# Mutating a minibinder against a DUF4440 protein

The target is a DUF4440 domain-containing protein from Gammaproteobacteria.

Target sequence: MSELTDFHLFWGTAMTVAEKKSASMEGESAEDFARKLYEEYVAQGAPKNKKKWLTERLDNEYLCMKDKPVWVGEPAWLYHQGHPMVFLHQFLVLPTAQHIKEEISLGETVYVFGSKHLVKRPTGDIWTDIYRMAVQTYEGETTTEIFK

Starting binder sequence: SPELQAKAEAAVEEILEEGLSPEEDVKRVVQAANQLAEQLGDSSPATVTSIKLILFRIFFPQANRR

All structures and binding effects described here are computed predictions rather than measurements.

## Helix 3 and its neighbours

How does p.Leu53Lys, in binder helix 3, compare with the starting design?

Prediction: It is expected to reduce affinity sharply. Leu53 lies against target Phe91, Glu102 and Ile104, whereas lysine meets target Val93 and Phe147. Binder Leu4 and Ser50 also lose touch with target Ile100. A charge is probably costly in such greasy surroundings. The starting design remains the reference, which changes only when a variant beats it.

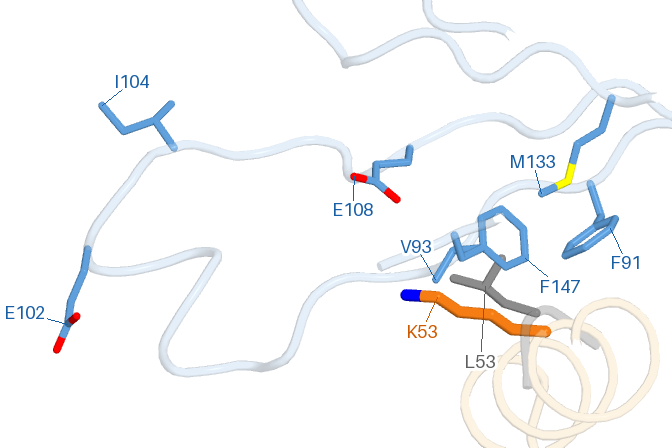
The p.Leu53Lys site, with the old side chain gray, the new one orange, and target residues including Phe91, Val93 and Ile104 blue. Throughout, dashed lines are the polar contacts of just the one model drawn; the description keeps to bonds found in a majority of the models.

What does p.Ala46Ile do near the start of that helix?

Prediction: It is predicted to impair binding. Either side chain rests on target Leu94, so the extra bulk finds no new partner, while binder Leu4 and Ser50 part from target Ile100. Branched isoleucine may nudge the helix out of position.

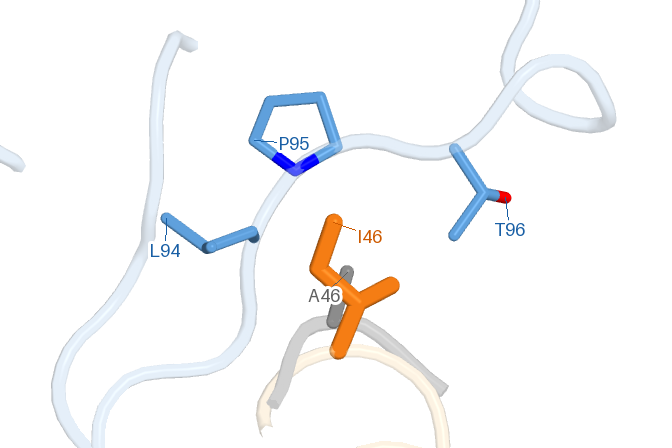
The p.Ala46Ile site beside target Leu94, Pro95 and Thr96.

How does p.Thr49Tyr + p.Arg66Lys fare?

Prediction: It comes out far behind. In helix 3, tyrosine keeps threonine's contacts with target Phe91 and Leu92 and adds Leu94. At the binder's tail, lysine loses arginine's salt bridge to target Asp129 and only grazes target Val119 and Thr128. Binder Asp25 also approaches the like-charged Asp129. Ring bulk or poorer charge pairing could be responsible.

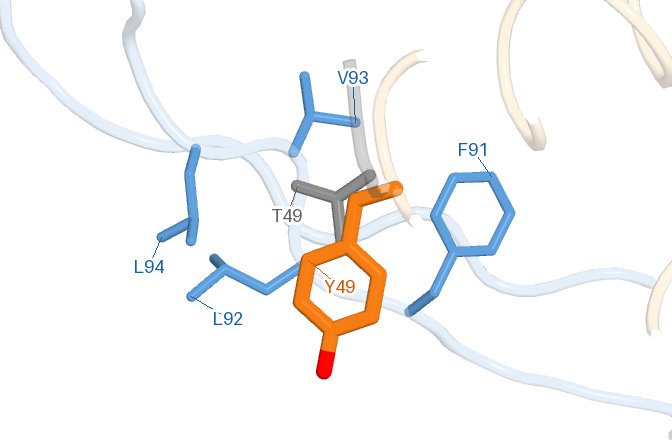
The p.Thr49Tyr site with target Phe91, Leu92 and Leu94.

What follows from placing charges in helices 2 and 3 with p.Pro22Lys + p.Ile51Asp?

Prediction: Binding is expected to suffer greatly. In the reference, Pro22 sits against target Asp129 and Tyr131, and Ile51 against target Ile100. The variant cannot be placed reliably, so its contacts are unknown. Either charge might disrupt a snug nonpolar fit.

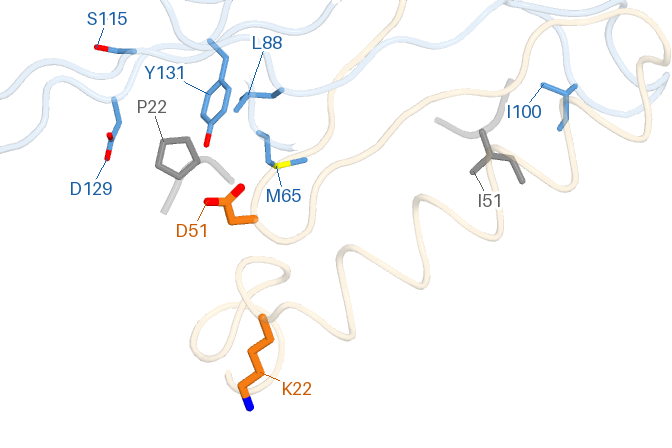
The p.Pro22Lys + p.Ile51Asp variant laid onto the reference pose, with target Ile100, Asp129 and Tyr131.

## The hydrophobic face of helix 3

What happens with the larger side chains of p.Pro45Leu + p.Phe56Trp?

Prediction: The pair is predicted to impair binding. Leucine settles against target Leu94, which proline only brushes, and binder Asp25 gains a hydrogen bond to target Tyr131. Tryptophan keeps phenylalanine's contacts with target Phe91 and Val112 but loses His89. The larger ring may fit less well, though its effect is not isolated.

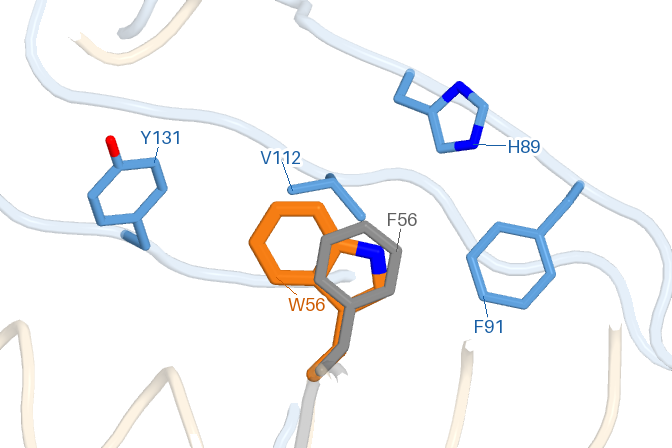
The p.Phe56Trp site among target His89, Phe91 and Val112.

How does p.Phe56His compare with the reference?

Prediction: It falls far behind in the prediction, and no dependable binding arrangement emerges. Histidine is smaller and more polar than phenylalanine, and probably a poor cover for the patch formed by target His89, Phe91 and Val112.

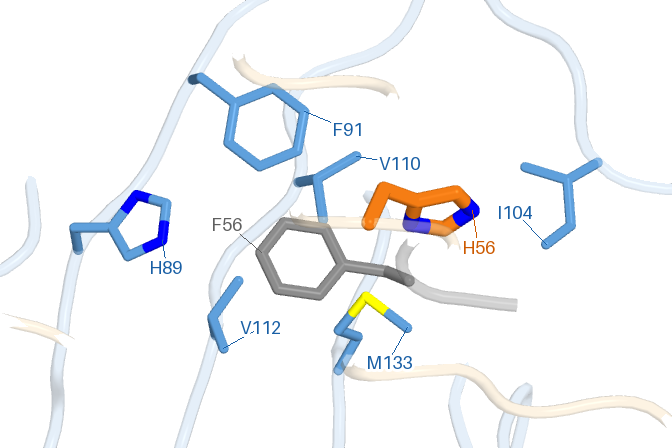
The p.Phe56His site with target His89, Phe91 and Val112.

What does exchanging isomers with p.Leu53Ile do?

Prediction: It is expected to reduce affinity. Isoleucine keeps target Phe91 but trades Glu102 and Ile104 for Val93, Ile100 and Phe147. Binder Thr49 loses target Leu92, and binder Leu4 and Ser50 lose target Ile100. Branching closer to the backbone apparently alters how the helix sits, so shape matters as well as hydrophobicity.

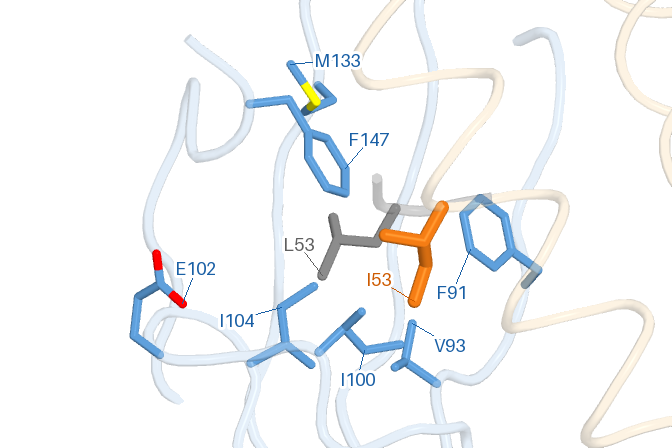
The p.Leu53Ile site among target Phe91, Val93, Ile100 and Phe147.

## The far end of helix 3 and the tail

How does p.Gln31Glu + p.Pro61Ser fare?

Prediction: It comes out behind. Binder position 31, in helix 2, has no lasting target contact with either side chain. Pro61 leans on target Phe147, and serine gives that up. Losing this nonpolar contact is a plausible cause, although the added charge could also matter.

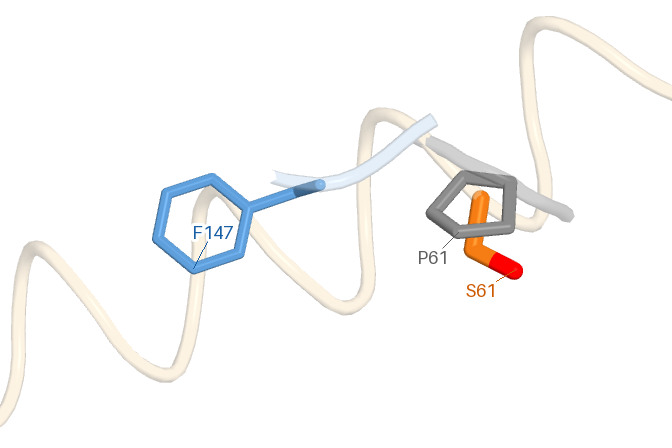
The p.Pro61Ser site beside target Phe147.

What about p.Pro61Ile + p.Arg66Lys?

Prediction: This variant is predicted to impair binding. Isoleucine preserves the contact with target Phe147, but lysine forfeits the salt bridge to target Asp129 and finds no steady partner. A new hydrogen bond from binder Thr49 to the target Leu94 backbone does not appear to compensate. Both Lys66 variants lose, yet neither tests that mutation alone.

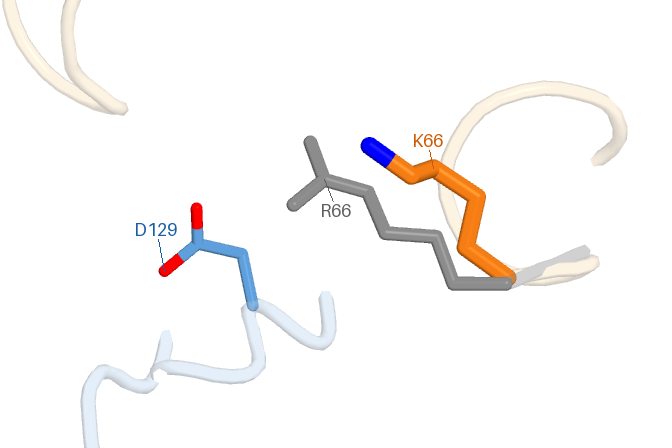
The p.Arg66Lys site with target Asp129.

## The central interface

What is the effect of p.Glu23Ala + p.Phe56Asn?

Prediction: A large drop in affinity is expected. The mutations remove Glu23, which lies against target Met65 and Leu88 from helix 2, and the ring covering target His89, Phe91 and Val112. The modelled complex is too uncertain to show new contacts. The histidine result casts suspicion on Asn56, without clearing Ala23.

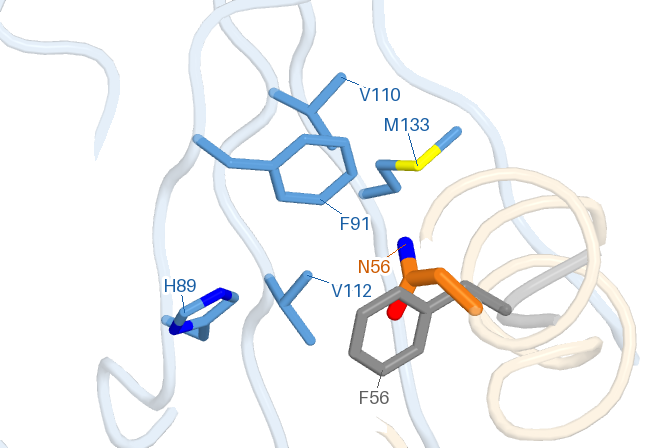
The p.Phe56Asn site, with the variant laid onto the reference pose near target His89, Phe91 and Val112.

How does p.Phe56Ser perform?

Prediction: It is predicted to impair binding severely. Serine merely skims target Phe91 and Phe147, abandoning His89 and Val112. Binder Asp25 gains a hydrogen bond to target Tyr131 but nears the negative target Asp129. Together, the variants at position 56 suggest a need for a nonpolar ring of phenylalanine's size.

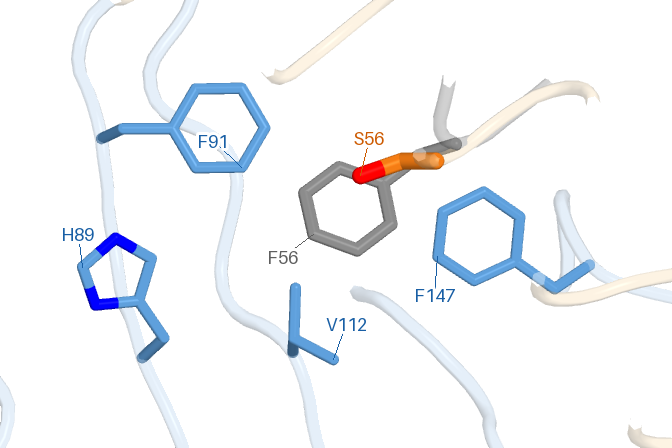
The p.Phe56Ser site with target His89, Phe91, Val112 and Phe147.

What does adding a methyl group through p.Ser50Thr do?

Prediction: Expected affinity is essentially unchanged. Like serine, threonine touches target Ile100 from helix 3. Binder Val26 gains contact with target His89, and binder Thr49 hydrogen-bonds to the target Leu94 backbone, without evident benefit. The methyl seems tolerated, but the reference keeps serine.

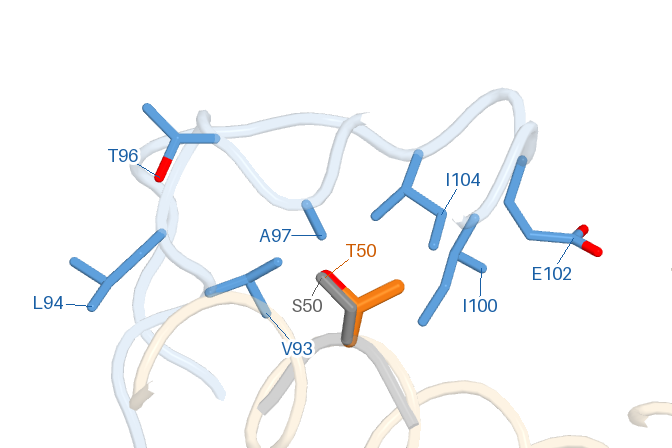
The p.Ser50Thr site near target Val93, Leu94 and Ile100.

How does p.Leu53Phe + p.Phe60Trp compare?

Prediction: It comes out far behind. Phe53 retains leucine's target partners, Phe91, Glu102 and Ile104. Further along helix 3, Trp60 keeps target Tyr131 and Met133 and adds Arg132, but loses Val112 and Phe147. Either enlarged side chain may crowd the interface.

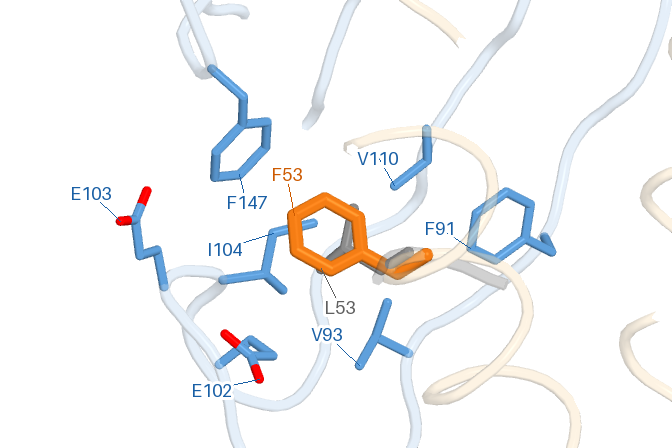
The p.Leu53Phe site among target Phe91, Glu102 and Ile104.

## Around target Tyr131

What happens with p.Phe59Lys in helix 3?

Prediction: It is expected to reduce affinity greatly. Phe59 rests against target Tyr131, while the lysine variant yields no trustworthy pose. A flexible, charged chain probably cannot replace the contact between aromatic rings.

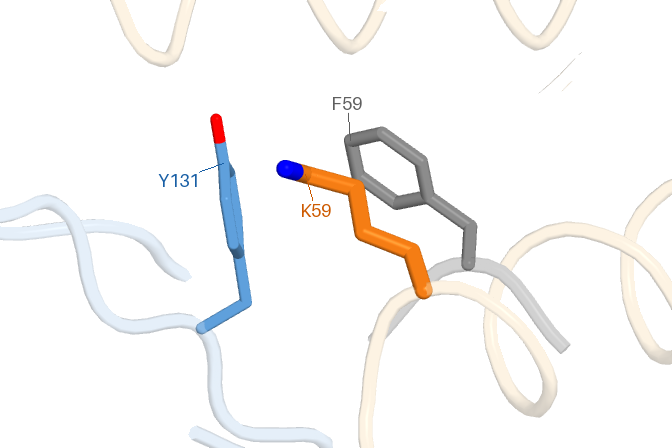
The p.Phe59Lys site beside target Tyr131.

What happens with p.Pro22Gln in helix 2?

Prediction: It is predicted to improve binding. Glutamine keeps proline's contacts with target Asp129 and Tyr131, adds Gly114, and hydrogen-bonds to the backbone of target Ser115 and Ile130. Its amide can donate and accept hydrogen bonds, as proline's ring cannot, which likely explains the gain. Binder Leu53 loses target Ile104, and binder Leu4 and Ser50 lose target Ile100, so those contacts seem dispensable. This variant becomes the reference.

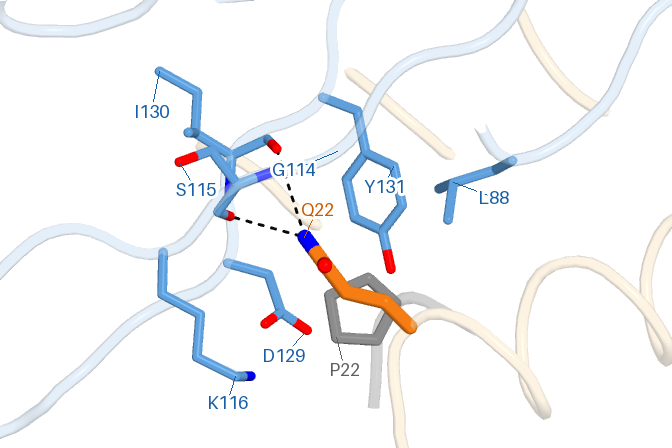
The p.Pro22Gln site with target Gly114, Ser115, Asp129, Ile130 and Tyr131.

## Helix 3 and its flanking loops

With Gln22 in place, what does the loop mutation p.Ser43Val do?

Prediction: It is predicted to impair binding severely. Ser43 has no persistent target partner and the variant has no reliable placement, so contacts do not explain the result. Valine might disturb the loop leading into helix 3.

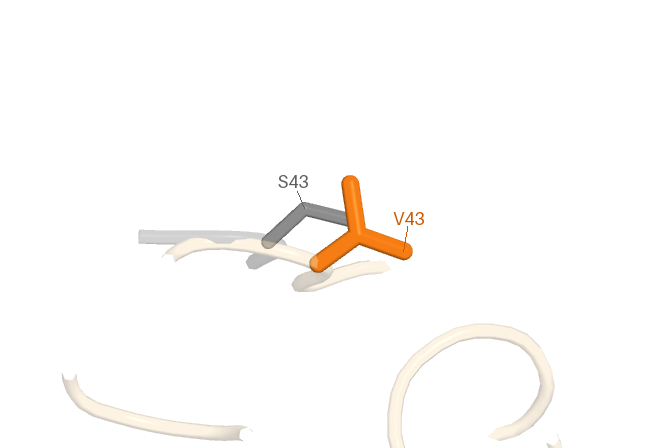
The p.Ser43Val site, with no target residue near enough to draw.

How does p.Arg66Ser fare at the tail?

Prediction: It falls far behind in the prediction. In this reference, Arg66 only brushes target Arg121 and Thr128, so the earlier salt bridge to target Asp129 cannot account for the loss. The variant's pose is uncertain, and the cause remains unclear.

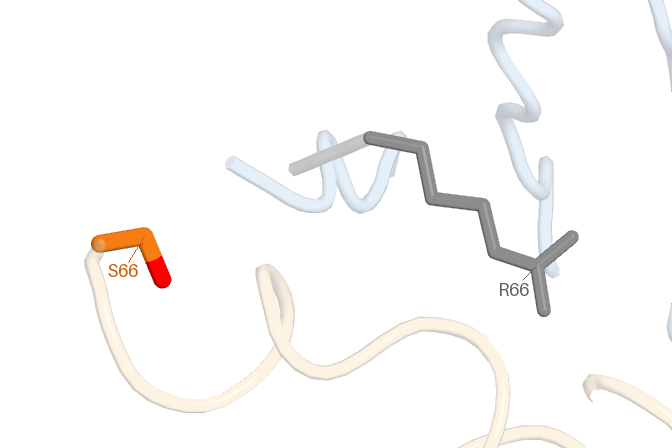
The p.Arg66Ser variant laid onto the reference pose, with no target residue near enough to draw.

What is the effect of p.Ser50Lys + p.Phe60Ile in helix 3?

Prediction: The pair is expected to enhance affinity. Ser50 here grazes target Val93, Leu94 and Thr96, and lysine grazes only Val93. Ile60 keeps target Tyr131 and Phe147 while exchanging Val112 for Met133. Binder Arg57 now nestles against target Glu145 and Phe147, although binder Asn64 loses a hydrogen bond to the Phe147 backbone. Smaller isoleucine may let the helix settle, and lysine may suit the acidic target, but neither can be credited alone. Both mutations are kept.

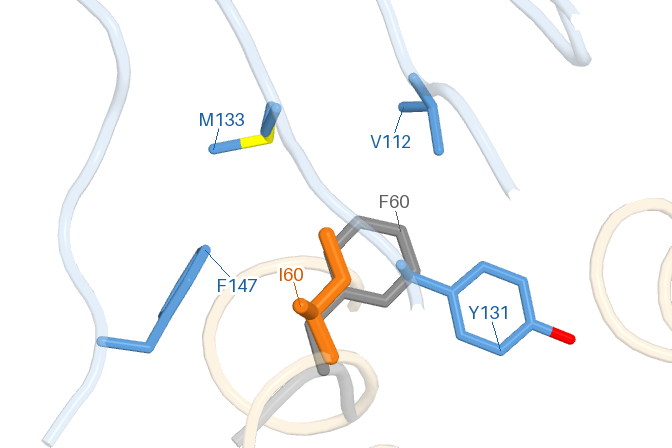
The p.Phe60Ile site among target Val112, Tyr131, Met133 and Phe147.

## The whole interface

The best design carries p.Pro22Gln + p.Ser50Lys + p.Phe60Ile. It comes out far ahead of the start in the prediction, with a confidently modelled interface.

Final binder sequence: SPELQAKAEAAVEEILEEGLSQEEDVKRVVQAANQLAEQLGDSSPATVTKIKLILFRIFIPQANRR

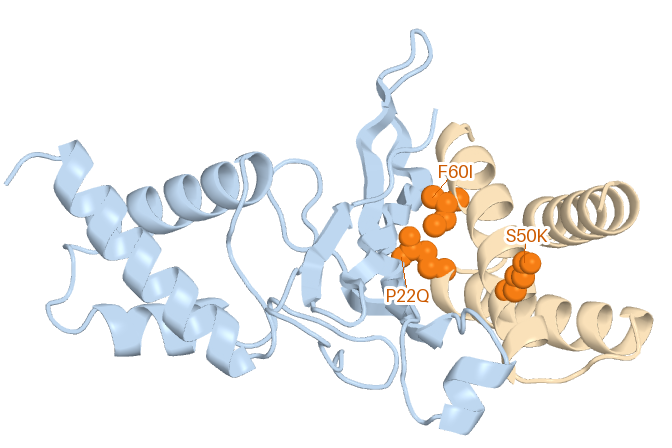
The final complex, with the target pale blue, the binder pale orange, and the side chains of binder Gln22, Lys50 and Ile60 as orange spheres.

The predictions favor a closely fitted hydrophobic face of helix 3 against the target's strands. Binder Leu53 and Phe56 cover the region around target Phe91, and no tested replacement matches them. Binder Phe59 supplies a ring against target Tyr131, while Ile60 and Pro61 offer compact nonpolar surfaces to target Phe147. The evidence for Ile60 comes only alongside Lys50.

Around that core, they favor well-placed polar groups, most clearly a neutral amide at binder position 22 that reaches the target backbone. In the final model, binder Thr49 and Lys52 also hydrogen-bond to the target's Leu92 backbone and His89 respectively, and binder Arg57 forms a salt bridge with target Glu145, though their individual worth is untested.

The predictions disfavor polar or charged side chains at binder positions 53, 56 and 59, isoleucine at 46 or 53, and the combinations that bring larger rings into the interface. They also favor keeping binder Ser43 and Arg66, since even a residue with little target contact can be costly to replace.